User: How can a small binder satisfy a site that mixes aromatic and aliphatic side chains, which favor burial, with charged and polar groups that need partners once water is displaced? The target is an AraC effector-binding domain-containing protein from Bacillota, and the design is a 65-residue minibinder.

Target: MDYKIIEKDSFTVMGASKTFKYDSAKTEIPKFWLEVHQPEKKKGVCGMYGISIDESMGSDEFEYLIADNYNPAAEIPEGFVTKVIPAYTWAVFACRGGMPRSLQDVNKKIFSEWLPNSKDYEIAAGYNIEMYSDPAKYTKGIQDEKYYSEIWIPVKKK

Starting binder: MTEEEKKELYLERLEEVKEELEEEDEKNGPNEFIYEDEDDGDIYIMPSSAAVLGVRARRILQRLQ

Folding the sequences together gives this model.
Amino acid sequence: MDYKIIEKDSFTVMGASKTFKYDSAKTEIPKFWLEVHQPEKKKGVCGMYGISIDESMGSDEFEYLIADNYNPAAEIPEGFVTKVIPAYTWAVFACRGGMPRSLQDVNKKIFSEWLPNSKDYEIAAGYNIEMYSDPAKYTKGIQDEKYYSEIWIPVKKK
Amino acid sequence: MTEEEKKELYLERLEEVKEELEEEDEKNGPNEFIYEDEDDGDIYIMPSSAAVLGVRARRILQRLQ
Repeated sequence: MDYKIIEKDSFTVMGASKTFKYDSAKTEIPKFWLEVHQPEKKKGVCGMYGISIDESMGSDEFEYLIADNYNPAAEIPEGFVTKVIPAYTWAVFACRGGMPRSLQDVNKKIFSEWLPNSKDYEIAAGYNIEMYSDPAKYTKGIQDEKYYSEIWIPVKKK
Repeated sequence: MTEEEKKELYLERLEEVKEELEEEDEKNGPNEFIYEDEDDGDIYIMPSSAAVLGVRARRILQRLQ
């Protein structure tokens, strides 16, 4: 598993936020991505990040953001929000290959293999970040064999 | 509970989540589409199964602590 440990200070993102139920999120999150990227609207967010936030025990819901790094020199588009992501130590997993399989395969290995076998680290908080490279840098876009994305998991030493 | 017992129970429950996600695909068809705007070439990513698996996995671990 190709990953690195990064200590990162808090940072601010800007984008769209919605709350999803576990049982419907698989069908509803793609609709949210499509909604944010409606062709007739001026784009306000590229979607560098997909951020899952699940901080409540017993809740059947979690928050999901489609966001970019916040640029304080730019106006915030109508209907979008800013959110501060707390300072964490992150396990950052590299995903290489055409979407969606490259990211899905690494994500499955993280939770089925890496996490249960980790002797050094455990999950520190209810955050999960997907980071996406700019597809314009790739001849075949997001389906390029060299397309690069990341999964970020907040961790702490056991 | 021992660390080995926690790991086995975690994996068992995670497999149940994976089966639920696969059953949803069989029932409703895959919902993860990737498309490209022909005019500006923007990426449209719909990584829903990754988000759900990650969230559900973390909740299993929290309940076993």

Reply: It has to match shape and chemistry patch by patch while keeping its own fold. We can compare each variant with the parent, meaning the best design so far. All structures and binding effects here come from computation, with nothing measured experimentally.

User: What does Y35L do in the binder's first strand?

Reply: Y35L is predicted to be harmless, ranking about level with the parent. Tyrosine rests against target L34, and leucine keeps that contact while also reaching target H37. The aromatic ring seems dispensable, but the swap brings no advantage and is not kept.

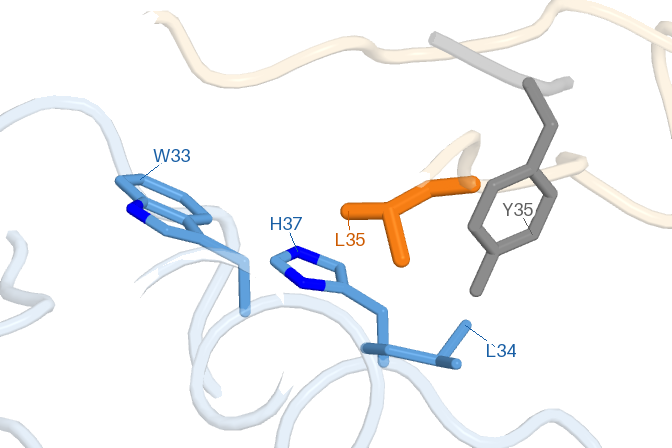
Y35L is shown with target W33, L34 and H37, with the old side chain in gray, the new one in orange and target residues in blue. These views use one predicted model apiece and draw its polar contacts as dashes; some don't hold up in repeat predictions, and the text doesn't count them.

User: And N31P, in the loop before that strand?

Reply: N31P is expected to help. Asparagine lies against target T27, whereas proline meets target P30, and nearby binder F33 gains contact with target P100. Proline restricts the backbone, so it may hold the loop in a useful shape. This variant becomes the parent.

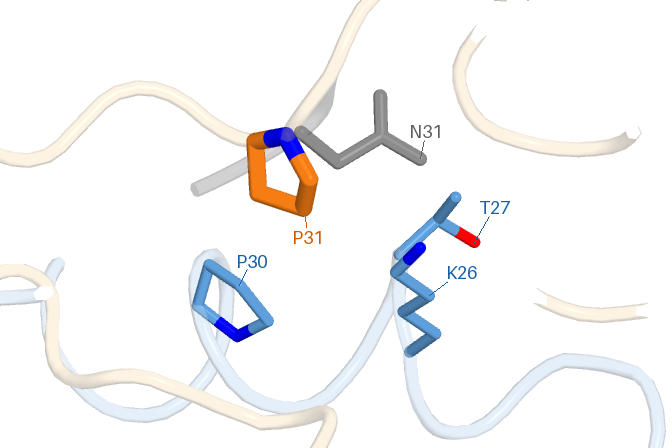
N31P is shown with target K26, T27 and P30.

User: How does I43N fare in the second strand?

Reply: It ranks far lower, and the binder can no longer be placed reliably. The parent's isoleucine only grazes target H37, so contacts do not explain the drop. Isoleucine favors strands and may support the binder's own fold better than asparagine.

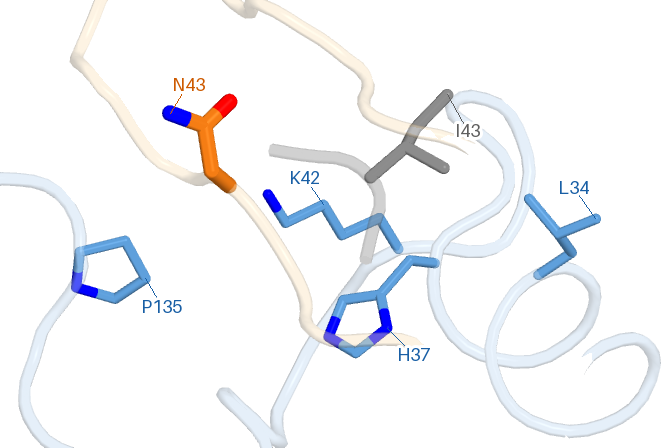
I43N is overlaid on the parent's pose beside target L34, H37, K42 and P135.

User: What about R58A in the second helix?

Reply: Predicted binding is far weaker with R58A. Arginine lies along target I123, A125 and G126 and hydrogen-bonds to the backbone of target D54 and A125. The alanine variant has no dependable pose, perhaps because a methyl group offers little packing and no hydrogen bond.

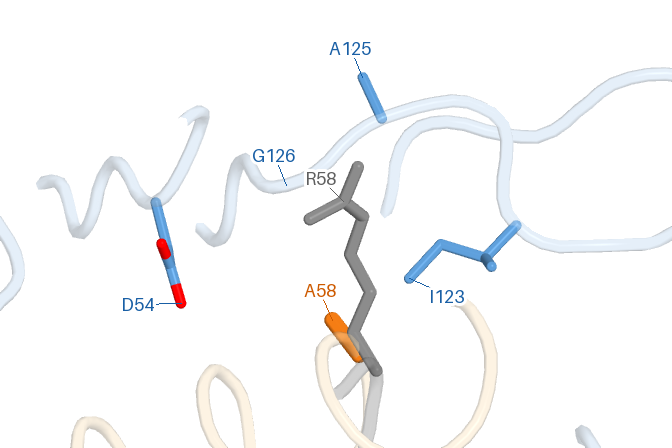
R58A is shown with target D54, I123, A125 and G126.

User: What happens next door with A57S?

Reply: A57S is expected to hurt badly. Alanine sits against target F111, and with serine the binding geometry becomes uncertain. A likely reason is that a hydroxyl pressed against this aromatic ring gives up water without finding a good partner.

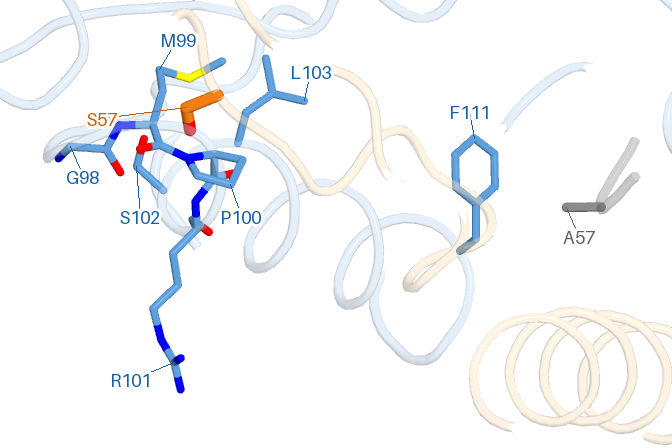
A57S is overlaid on the parent's pose with target F111 and the stretch from G98 to L103.

User: How about L11T in the first helix?

Reply: L11T is predicted to impair binding severely. Leucine covers target S112 and P116, while the threonine variant finds no convincing placement. Threonine is shorter, more polar and branched close to the backbone, which could cost both packing and helix stability.

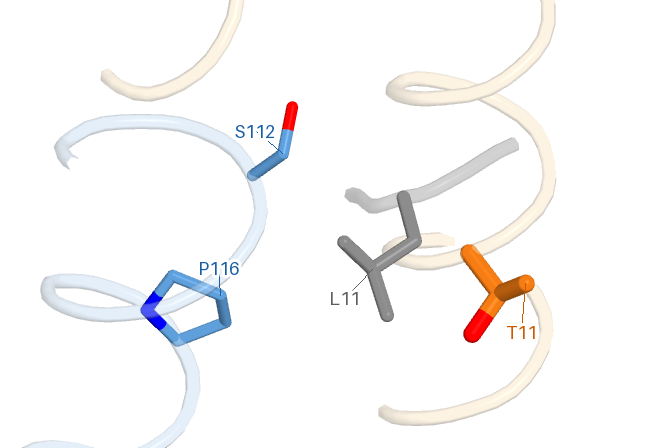
L11T is overlaid on the parent's pose beside target S112 and P116.

User: And L11I at the same position?

Reply: L11I ranks lower than the parent, though the drop is smaller than with threonine. Isoleucine loses target S112 and only brushes P116, and the binder shifts. Together the two mutations suggest that hydrophobicity counts here, but so does leucine's shape, with its branch farther from the backbone.

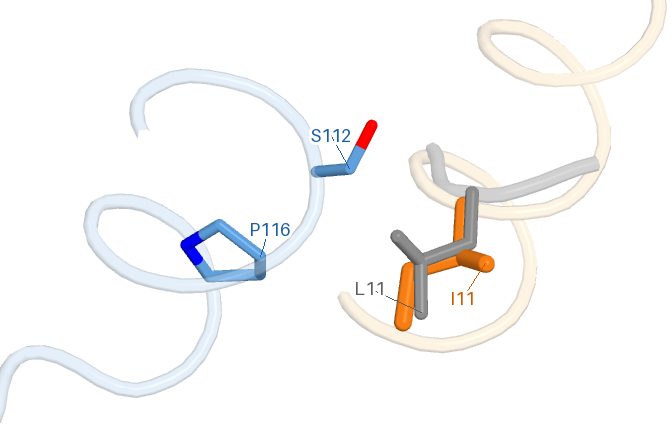
L11I is shown with target S112 and P116.

User: Back in the second strand, what does I43E do?

Reply: I43E is predicted to be very harmful. No trustworthy pose emerges, and isoleucine's glancing contact with target H37 again cannot account for that. Since neutral and charged polar replacements both fare poorly, the position probably needs a hydrophobic, strand-favoring residue.

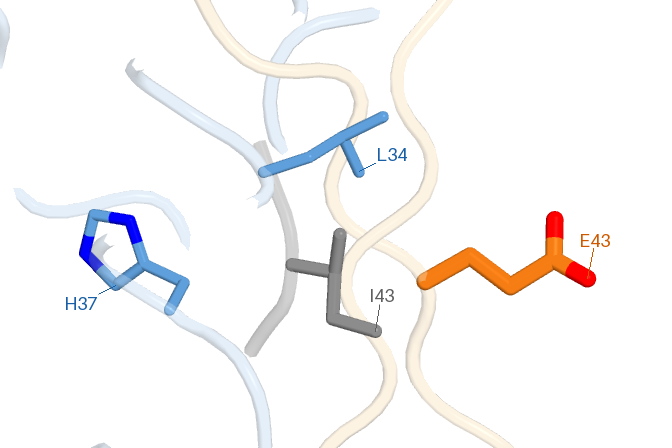
I43E is overlaid on the parent's pose beside target L34 and H37.

User: What about S49D, near the start of the second helix?

Reply: With S49D, predicted binding is far stronger. Serine hydrogen-bonds to target Q104. Aspartate keeps that bond and also fits against Q104 and target K26. Its negative charge plausibly suits the nearby lysine, and aspartate is generally favorable in a helix's first turn. The new parent carries N31P and S49D.

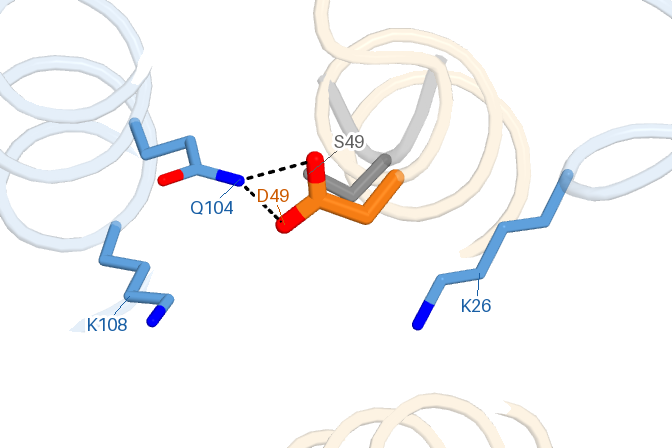
S49D is shown with target K26, Q104 and K108.

User: How does R59K compare, farther along that helix?

Reply: R59K ranks far lower. Arginine forms a salt bridge with target D54, hydrogen-bonds to target Y22 and the S56 backbone, and touches target M57. Lysine instead leans on Y22 and bonds to the backbone of target S59. Charge alone appears insufficient, probably because lysine's amine cannot span the partners that arginine's broad guanidinium group reaches.

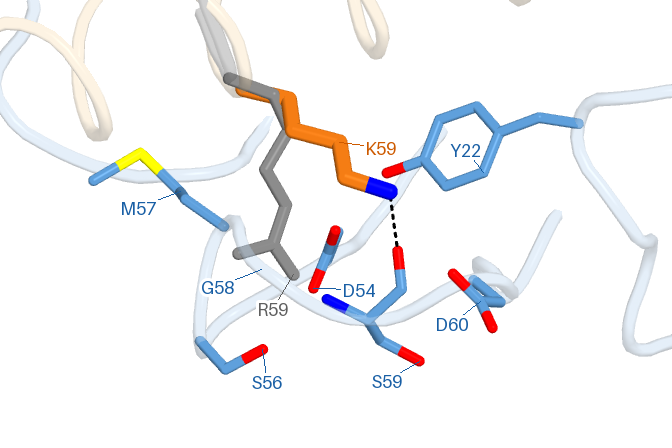
R59K is shown with target Y22, D54 and the loop from S56 to D60.

User: And R59P?

Reply: R59P is expected to hurt greatly, and it leaves the binder's placement unresolved. Proline cannot reproduce arginine's bonds to target Y22, D54 and S56. It also lacks the backbone amide hydrogen that a helix relies on, so it may distort this segment.

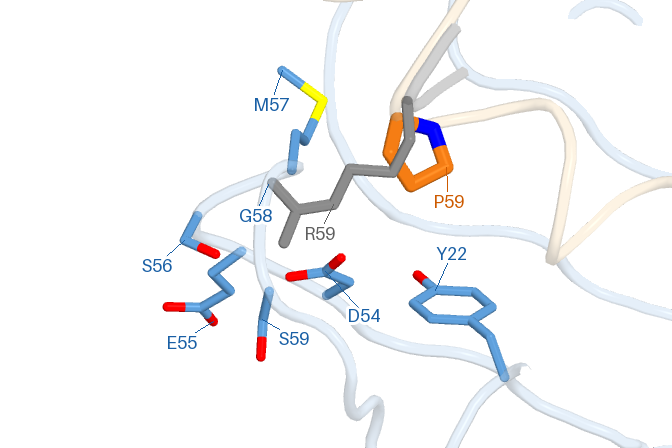
R59P is shown with target Y22 and the stretch from D54 to S59.

User: What does L14T do in the first helix?

Reply: Predicted binding becomes much weaker. Leucine contacts target F111 and S112, while the threonine variant yields no reliable complex. As at binder position 11, a short polar side chain probably covers this patch poorly and may weaken the helix.

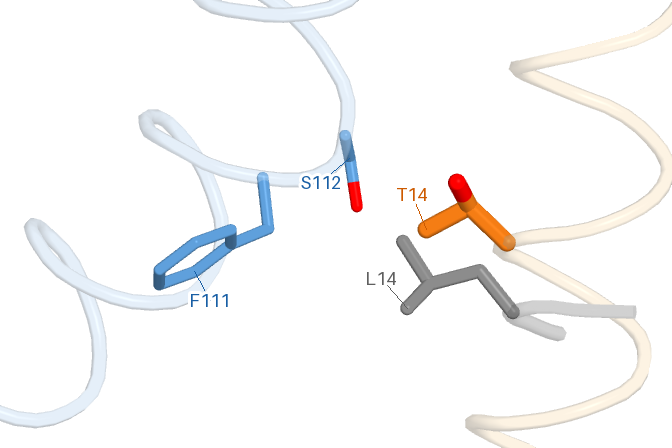
L14T is overlaid on the parent's pose beside target F111 and S112.

User: How about P47I, in the loop leading into the second helix?

Reply: P47I is predicted to impair binding sharply. Proline nestles among target M99, P100, L103 and Q104, and with isoleucine the docking is uncertain. Both are nonpolar, so proline's compact ring or its constraint on the backbone is probably what matters.

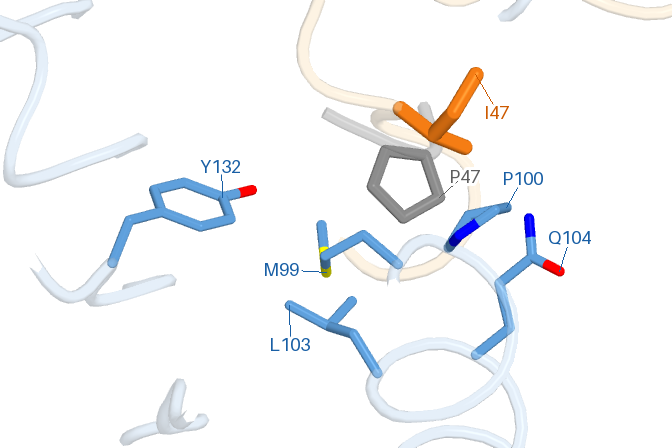
P47I is shown with target M99, P100, L103, Q104 and Y132.

User: And M46Y beside it?

Reply: M46Y ranks far below the parent. Methionine lies against target W33 and Y132, whereas tyrosine gives no credible pose. A flexible, sulfur-containing chain can mold itself to aromatic rings, and a bulky, rigid phenol may not fit the same space.

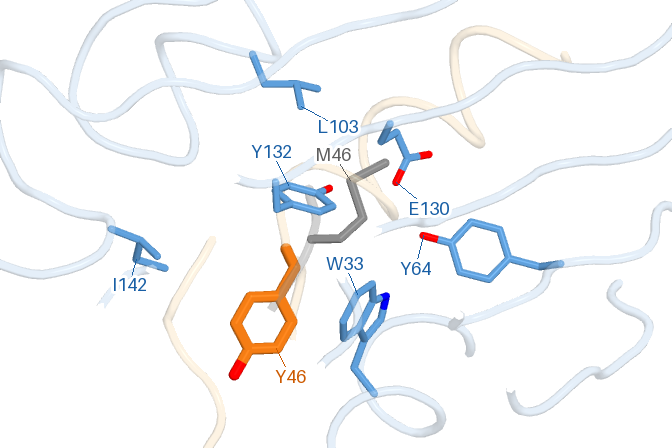
M46Y is overlaid on the parent's pose among target W33, Y64, L103, E130, Y132 and I142.

User: What happens with D25N in the first helix?

Reply: D25N is predicted to be harmful. Aspartate makes a salt bridge with target K26, which asparagine replaces with a hydrogen bond. The two side chains are similar in size, so the lost charge is the likely cause.

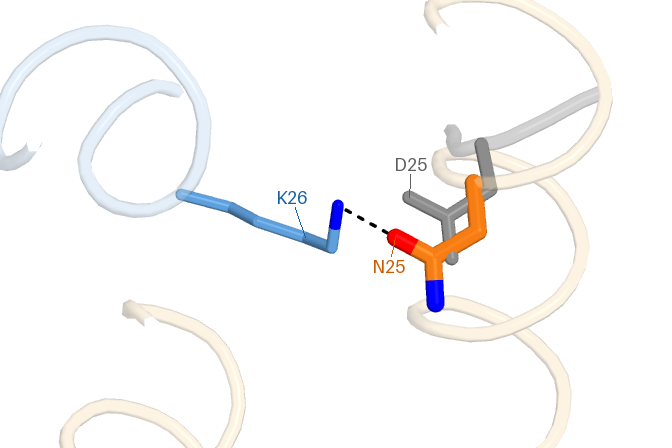
D25N is shown with target K26.

User: What does R58T do in the second helix?

Reply: R58T is predicted to improve binding and is carried forward. In the parent, arginine contacts target I123, A125 and G126 and bonds to the D54 backbone. Threonine retains I123 and hydrogen-bonds to target N128. Nearby, binder R59 gains a salt bridge with target D60, binder L61 reaches target I123, and binder R63 bonds to the backbone of target M57, although the first helix loses some packing. Threonine may let this end of the helix settle while supplying packing and a polar bond that alanine cannot, though R58A has a different parent.

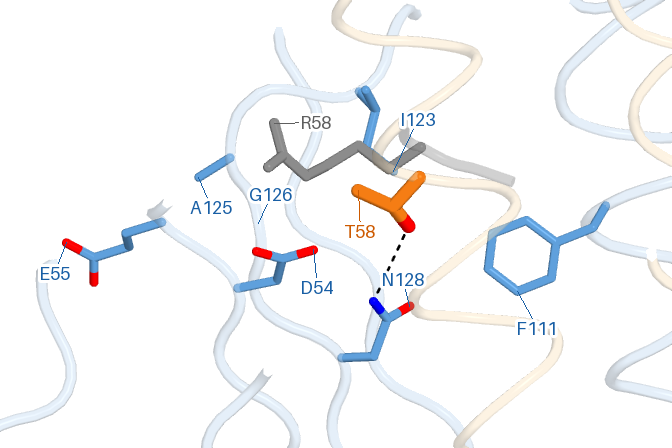
R58T is shown with target D54, I123, A125, G126 and N128.

User: Which design ranks highest overall?

Reply: The variant combining N31P, S49D and R58T ranks highest. Its predicted binding is far stronger than the starting design's, and its interface is modelled with confidence.

Its sequence is: MTEEEKKELYLERLEEVKEELEEEDEKNGPPEFIYEDEDDGDIYIMPSDAAVLGVRATRILQRLQ

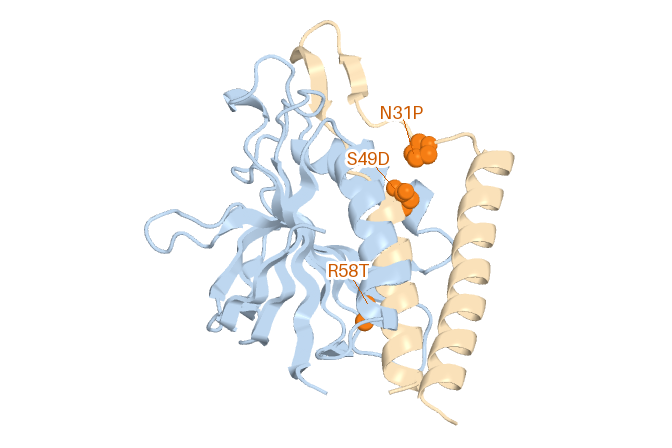
The whole final complex is shown with the target in pale blue, the binder in pale orange and the side chains from N31P, S49D and R58T as orange spheres.

User: So what does this target want from a binder?

Reply: The predictions favor closely fitted nonpolar side chains at two patches. Binder L11, L14 and A57 cover the target helix bearing F111, S112 and P116. Flexible binder M46 meets target W33 and Y132, while compact binder P47 sits by target M99, P100 and Q104.

At the polar patches, they favor matched charge and geometry: aspartates at binder positions 25 and 49 near target K26, and arginine at 59 facing target Y22, D54 and D60. Position 58 does best with threonine, which combines packing with a hydrogen bond. Proline at 31 and isoleucine at 43 are also preferred, possibly for the binder's own shape, while position 35 accepts tyrosine or leucine.

The predictions argue against polar replacements at binder positions 11, 14, 43 and 57, removing the charge at 25, trimming 58 to alanine, and putting tyrosine at 46 or proline at 59. Even swaps within a chemical class, such as L11I, P47I and R59K, are expected to hurt, so each side chain needs to suit its site in shape as well as chemistry.